Q: What is the target, and where does the binder sit?

A: It is a Mos1 transposase HTH domain-containing protein from Parelaphostrongylus tenuis, possibly just one domain. The site is mostly helical, with some loop residues.

Q: Here is the target: MELNREQKRLLMISEYKVGTNAADTVRRINEAWDEGTVGKTAVYDNFKEFKAGNERYRFRRRLL

And the starting nanobody: QVQLQESGGGLVQAGDSLRLSCTTSGSTAIIFAVGWFRQAPGEEREFGASISRKGSTNYADSVKGRFTISRDNAKNTVYLQMNSLKAEDTAVYYCAASVTSSTYSADDYAYWGQGTQVTVSS

A model of the two together, with the target as the first chain:
Amino acid sequence: MELNREQKRLLMISEYKVGTNAADTVRRINEAWDEGTVGKTAVYDNFKEFKAGNERYRFRRRLL
Amino acid sequence: QVQLQESGGGLVQAGDSLRLSCTTSGSTAIIFAVGWFRQAPGEEREFGASISRKGSTNYADSVKGRFTISRDNAKNTVYLQMNSLKAEDTAVYYCAASVTSSTYSADDYAYWGQGTQVTVSS
Repeated sequence: MELNREQKRLLMISEYKVGTNAADTVRRINEAWDEGTVGKTAVYDNFKEFKAGNERYRFRRRLL
Repeated sequence: QVQLQESGGGLVQAGDSLRLSCTTSGSTAIIFAVGWFRQAPGEEREFGASISRKGSTNYADSVKGRFTISRDNAKNTVYLQMNSLKAEDTAVYYCAASVTSSTYSADDYAYWGQGTQVTVSS
């Protein structure tokens, strides 16, 4: 069953939230679905975006 | 959105076997793994077993050797075969679906069923 772009992004952000690094995310998703399900560049770019947003989110969580 | 429905719970005697079923529906393509958890009254949910898309399984030490998790992809169903049941296995059993490779903690699972009661009498 083929994943669409939104579903792939959901998988990436979900791995990010549980602490999986980008390299392991590429490997684990492609092993669990099919080789080539997510590209290395796409995962690294998404993780960079998630990290930037997480720095703002982490600041708010410290105030709680 | 993923929905899960447990079935197969009931009252059995110690030493008996019971098979639970977990049927998944909705956006099932995003499921990384299905897990079974259990919760006795007054306790937190406890990991029992999980199975990944590729069939890799993990078991808590308390059930290893007695419980077997398996799946039938054609039916979107995951099974928990529970053998040699003991009174301490009495709990509500929940199935849950994760969209991540981290599958041991209840917090790793995004979607949950409503639970099915298993009661083991002596």

How should I read the rounds?

A: All structures and outcomes are computed, and none has been checked by experiment. Numbering is sequential along each chain, not an antibody scheme. Each round edits the binder that is the running best and is compared with it.

Q: Round 1 changes Thr100 to Ile and Ser102 to Ile, in CDR3. What happens?

A: Thr100 rests against target Ser14 and Val18, and Ser102 grazes Val18. The pair gives a predicted loss. No reliable pose emerges, perhaps because the bulkier side chains crowd the helix.

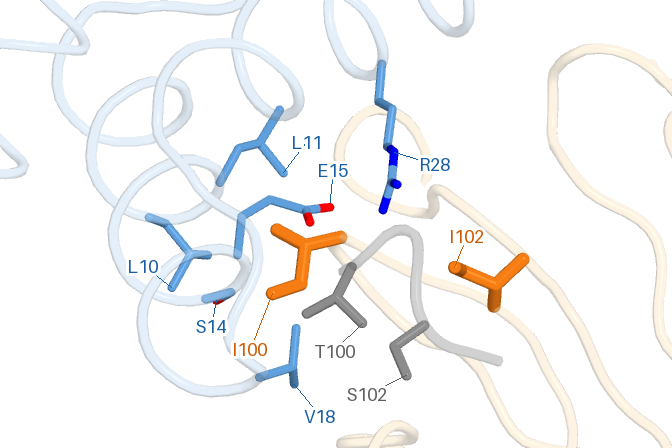
Thr100 to Ile and Ser102 to Ile on the earlier pose near target Ser14 and Val18, with old side chains gray, new ones orange and target residues blue. In every panel, a dashed line is a polar contact in that particular model; only those that persist from model to model count as bonds in the text.

Q: Round 2: Ala29 to Tyr in CDR1 and Arg53 to Met in CDR2?

A: Ala29 touches target Met1 and makes a backbone hydrogen bond to Trp33. Arg53 lies against target Ala32 and Trp33, hydrogen-bonding to the Ala32 backbone. The prediction is about level, so the start stays. Tyr29 meets target Leu3 and Gln7, while Met53 has no steady partner. The binder shifts, gaining contacts around target Leu11 and losing some at Arg28 and Ala32, which may balance out.

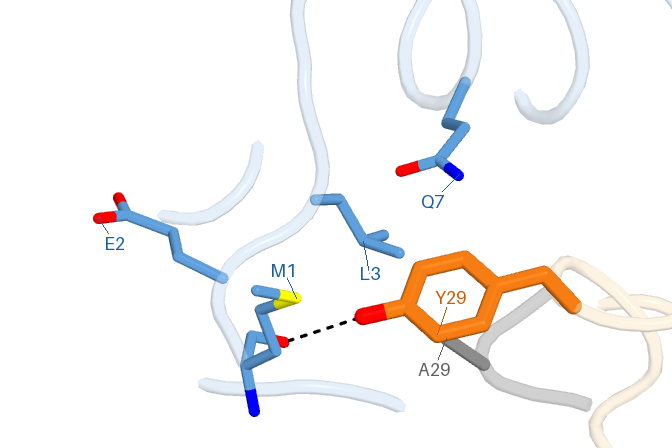
Ala29 to Tyr, near target Met1, Leu3 and Gln7.

Q: Round 3: Phe32 to Asp and Ser101 to Asn?

A: Phe32, in CDR1, covers target Arg28, Ala32 and Trp33. Ser101 hydrogen-bonds to target Glu15 and Arg28. A large predicted loss follows, with no dependable pose. A charge probably suits this partly nonpolar patch poorly, though either edit could be responsible.

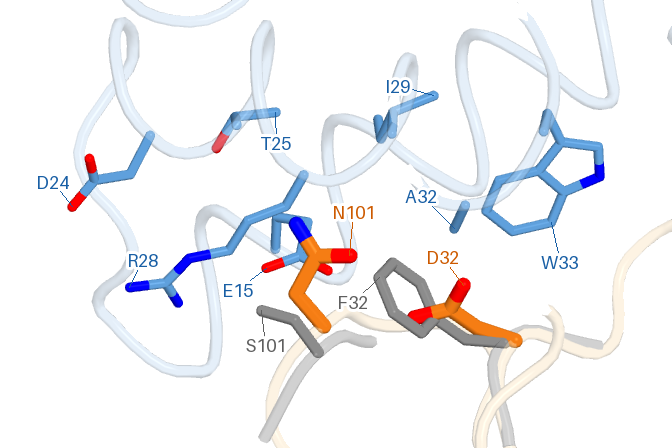
Phe32 to Asp and Ser101 to Asn on the earlier pose, near target Glu15, Arg28 and Trp33.

Q: What about round 4, Phe32 to Leu and Lys54 to Glu?

A: Both old residues touch target Ala32. This too is a large predicted loss, and the placement is uncertain. Leucine lacks the flat ring, and glutamate may be repelled by target Glu31 and Asp34.

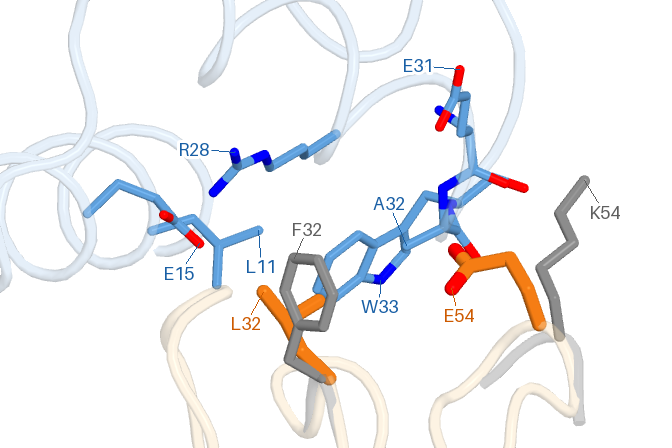
Phe32 to Leu and Lys54 to Glu on the earlier pose, near target Glu31, Ala32 and Trp33.

Q: Round 5: Val99 to Phe and Thr100 to Ser?

A: Val99 skims target Leu11, Ser14 and Glu15, while Thr100 sits on Ser14 and Val18. A large predicted gain makes this the running best. Phe99 reaches target Leu10, and Ser100 adds Glu15 to threonine's contacts. Shedding a methyl group may let the loop settle closer, but the edits cannot be separated.

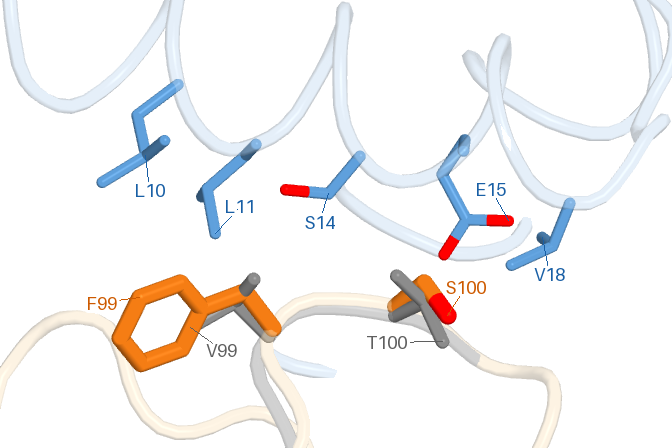
Val99 to Phe and Thr100 to Ser, near target Leu10, Ser14 and Glu15.

Q: Round 6: Ala29 to Gly and Ile30 to Leu?

A: Ala29 has its backbone bond to target Trp33, and Ile30 touches target Gln7 and Leu10. The result is a predicted loss. The bond survives, Leu30 trades Leu10 for Leu11, and binder Asp108 picks up target Val18. These contacts do not explain the decline.

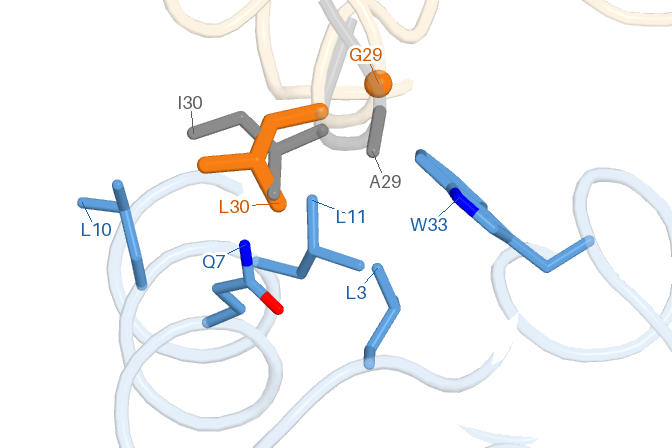
Ala29 to Gly and Ile30 to Leu, near target Gln7, Leu11 and Trp33.

Q: How does round 7 fare, with Phe99 to Tyr and Ser101 to Ala?

A: Phe99 leans on target Leu10, and Ser101 bridges target Glu15 and Arg28. The predicted loss is large, leaving no trustworthy pose. Alanine lacks the bridging hydroxyl, a plausible cause, though tyrosine also adds polarity near a leucine.

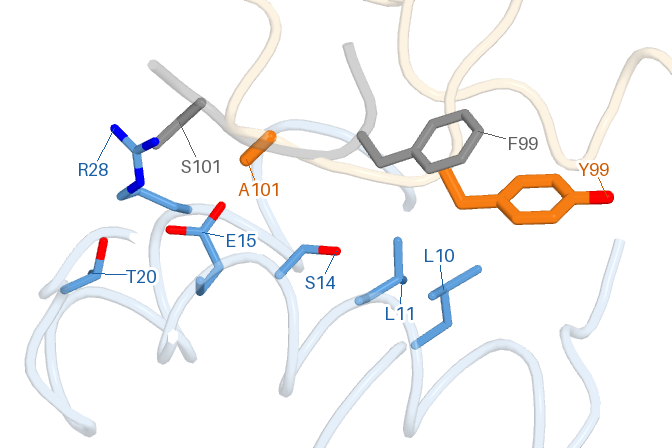
Phe99 to Tyr and Ser101 to Ala, near target Leu10, Glu15 and Arg28.

Q: Round 8: Phe99 to Ile and Ser101 to Gln?

A: The same contacts are at stake, and again there is a large predicted loss without a settled pose. Glutamine can hydrogen-bond but may be too long for serine's place.

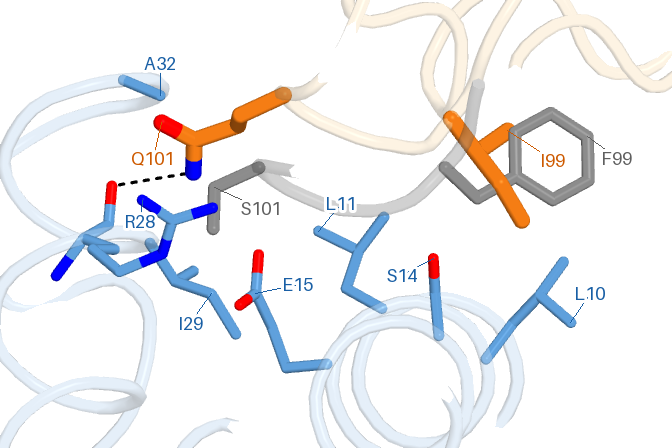
Phe99 to Ile and Ser101 to Gln, near target Leu10, Glu15 and Arg28.

Q: Round 9: Ile30 to Met and Phe32 to Trp?

A: Ile30 contacts target Gln7 and Leu10, and Phe32 contacts target Arg28, Ala32 and Trp33. The prediction hardly moves, so neither edit is kept. Met30 adds target Leu11, and Trp32 adds target Glu15 and Ile29. There seems to be room here, but more contact need not mean a better interface.

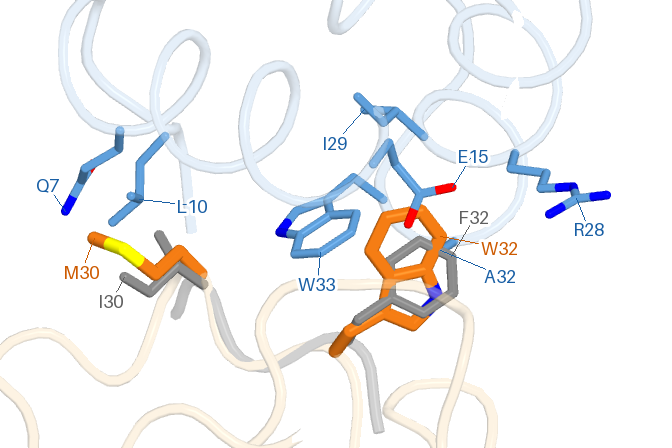
Ile30 to Met and Phe32 to Trp, near target Gln7, Ile29 and Trp33.

Q: Round 10 takes Phe32 to Tyr and Thr103 to Ile. With what result?

A: Phe32 occupies that same patch, while Thr103 in CDR3 has no steady target contact. This brings a predicted gain, and both edits carry forward. Tyr32 keeps target Ala32 and Trp33 but drops Arg28, and Ile103 still has no partner. Binder Ile30 gains target Leu11 and binder Asp108 gains target Val18, so the benefit may be indirect.

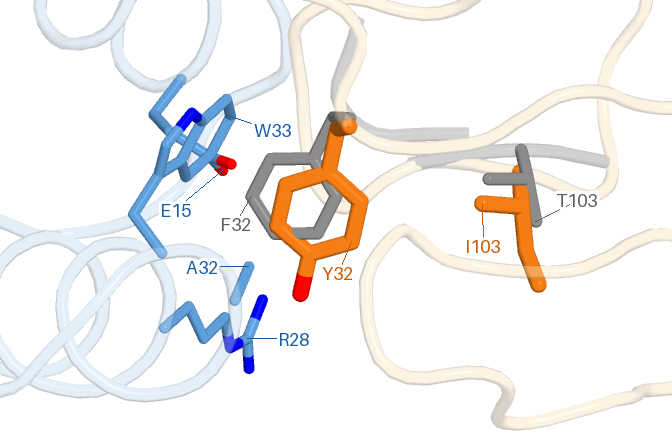
Phe32 to Tyr and Thr103 to Ile, with target Arg28, Ala32 and Trp33.

Q: Round 11: Arg53 to Phe and Ser101 to Tyr?

A: Arg53 holds target Ala32 and Trp33, and Ser101 links target Glu15 and Arg28. Replacing them gives a large predicted loss and no reliable placement. A ring probably cannot fit serine's polar niche.

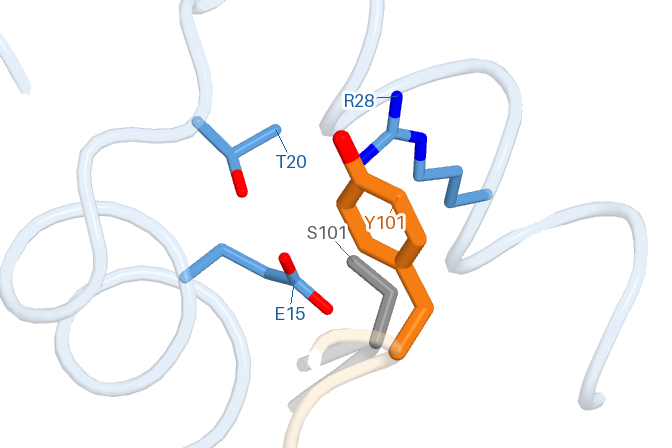
Ser101 to Tyr on the earlier pose, near target Glu15 and Arg28.

Q: Round 12: Arg53 to Trp and Ser100 to Arg?

A: Arg53 has those same partners, and Ser100 nestles against target Ser14, Glu15 and Val18. Another large predicted loss results, with the pose in doubt. Arginine may be too big to lie so near the helix.

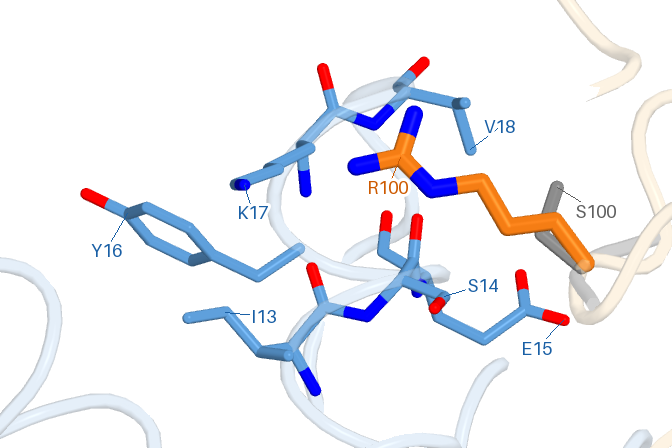
Ser100 to Arg on the earlier pose, near target Ser14, Glu15 and Val18.

Q: And round 13, Lys54 to Tyr with Ser102 to Asn?

A: Lys54 now touches target Ala32, hydrogen-bonds to the Trp33 backbone and forms a salt bridge with Asp34. Ser102 rests on target Val18. The design takes a large predicted loss and cannot be placed reliably. Removing the charge that pairs with Asp34 likely contributes.

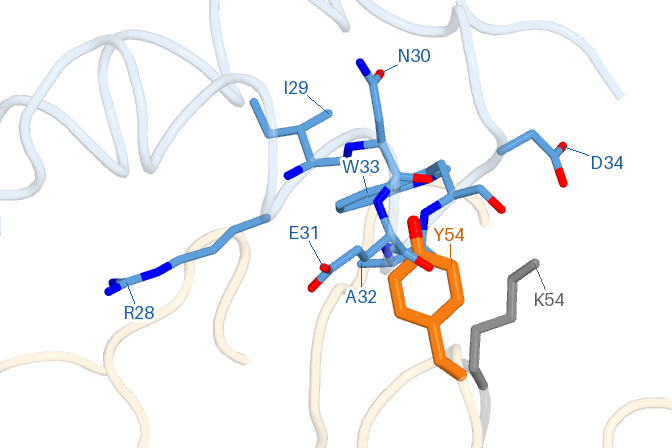
Lys54 to Tyr on the earlier pose, near target Trp33 and Asp34.

Q: Round 14: Lys54 to His and Ser100 to Asp?

A: Lys54 pairs with target Asp34, and Ser100 adjoins target Glu15. The predicted loss is again large, with no clear pose. Shorter, mostly neutral histidine probably cannot keep the salt bridge, and aspartate may repel Glu15.

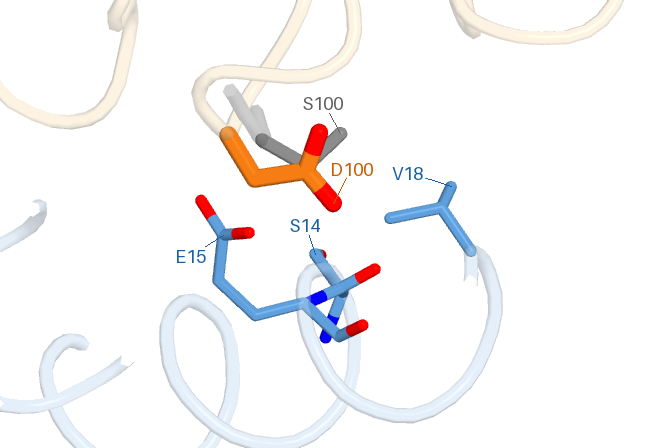
Ser100 to Asp on the earlier pose, near target Ser14, Glu15 and Val18.

Q: Round 15: Ser100 to Met and Ser102 to Gln?

A: Both serines touch target Val18. Lengthening them produces a large predicted loss. The pose is unresolved, which would fit a shortage of space along this helix.

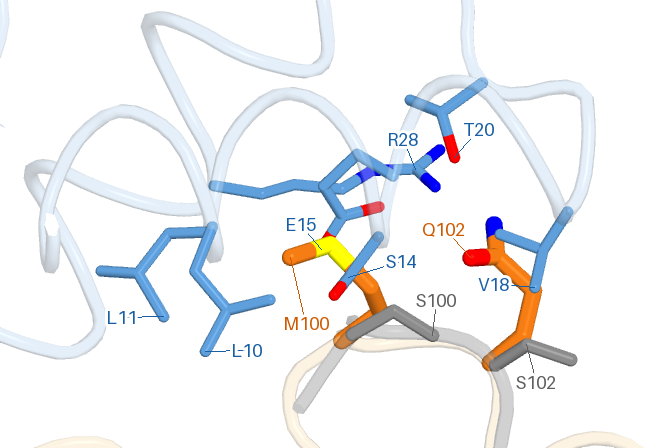
Ser100 to Met and Ser102 to Gln on the earlier pose, near target Glu15 and Val18.

Q: What of round 16, Ile31 to His and Asp108 to Phe?

A: Ile31 in CDR1 brushes target Trp33, and Asp108 in CDR3 meets target Val18. It is a large predicted loss with no dependable pose. Such modest contacts do not explain it, though the loops might change shape.

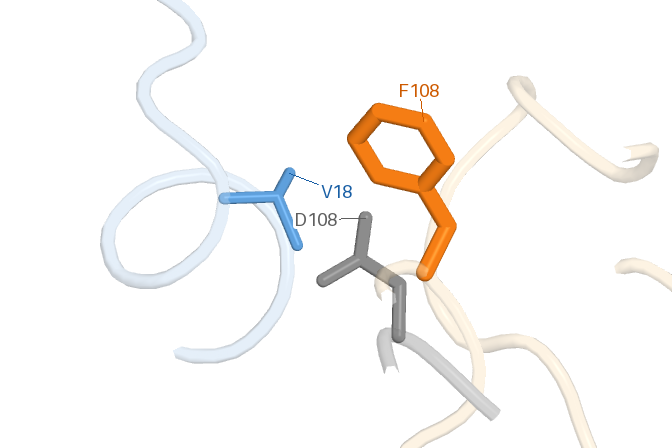
Asp108 to Phe, with target Val18.

Q: Round 17: Tyr32 to Arg and Ser102 to Asp?

A: Tyr32 lies on target Ala32 and Trp33, and Ser102 on target Val18. A large predicted loss leaves the placement uncertain. Both edits bring charge to nonpolar partners, which is probably costly.

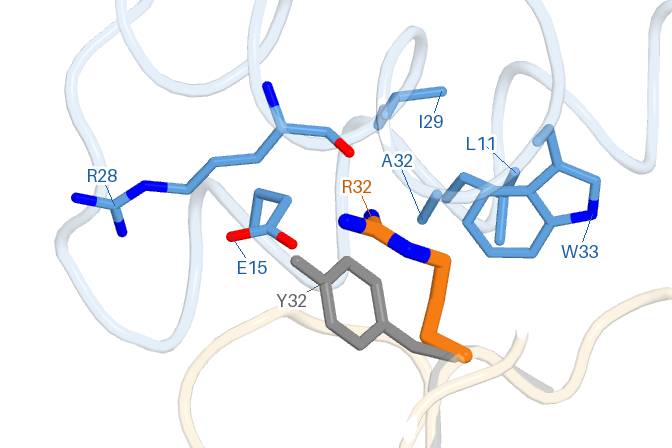
Tyr32 to Arg on the earlier pose, near target Arg28, Ala32 and Trp33.

Q: Round 18: Arg53 to Tyr and Ser100 to Lys?

A: Arg53 contacts target Ala32 and Trp33, while Ser100 faces target Ser14, Glu15 and Val18. The outcome is a large predicted loss, without a firm pose. Crowding at binder position 100 is again plausible, though the ring at 53 may share the blame.

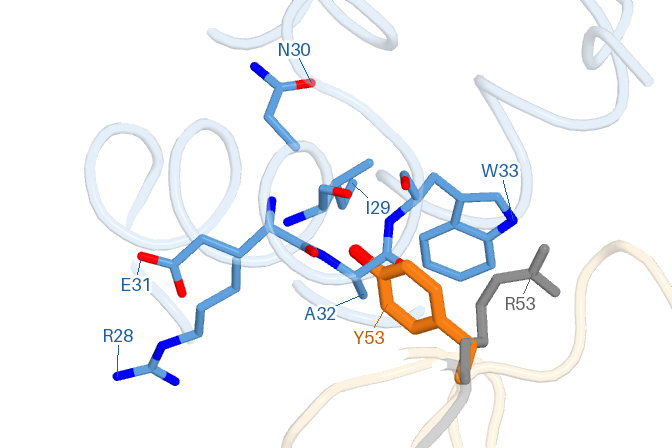
Arg53 to Tyr on the earlier pose, near target Ala32 and Trp33.

Q: Round 19: Phe99 to Val and Ser105 to Arg?

A: Phe99 touches target Leu10, and Ser105 in CDR3 has no steady partner. With a predicted gain, this becomes the running best. Val99 sits against target Leu11 and Ser14, while Arg105 makes no lasting contact. The ring appears dispensable, hinting that Ser100 mattered in round 5, though no edit is isolated.

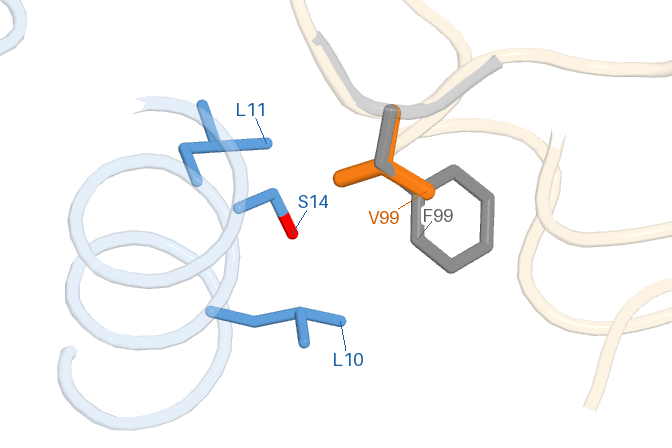
Phe99 to Val, near target Leu10, Leu11 and Ser14.

Q: Which design is best overall?

A: The round 19 design, a large predicted gain over the start. It carries Phe32 to Tyr, Thr100 to Ser, Thr103 to Ile and Ser105 to Arg.

Its sequence is: QVQLQESGGGLVQAGDSLRLSCTTSGSTAIIYAVGWFRQAPGEEREFGASISRKGSTNYADSVKGRFTISRDNAKNTVYLQMNSLKAEDTAVYYCAASVSSSIYRADDYAYWGQGTQVTVSS

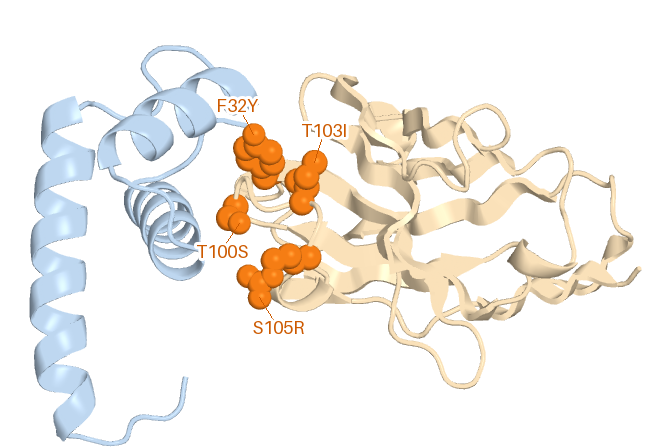
The final complex, with the target pale blue, the binder pale orange and side chains that differ from the start as orange spheres.

Q: So what does this target want from a binder?

A: Edits came in pairs, so each preference is an inference. The predictions favor small serines at binder positions 100 to 102, along target Ser14, Glu15 and Val18, with Ser101 hydrogen-bonding to Glu15 and Arg28. They favor an aromatic ring at binder position 32 against target Ala32 and Trp33, and a positive Lys54 beside target Asp34. Nonpolar side chains at binder positions 30 and 99 cover target Leu10 and Leu11. Binder Ala29 and Arg53 add contact with target Trp33 but seem more replaceable.

The predictions disfavor bulk or charge at binder positions 100 to 102, and removing the hydroxyl at 101, the ring at 32 or the positive charge at 54.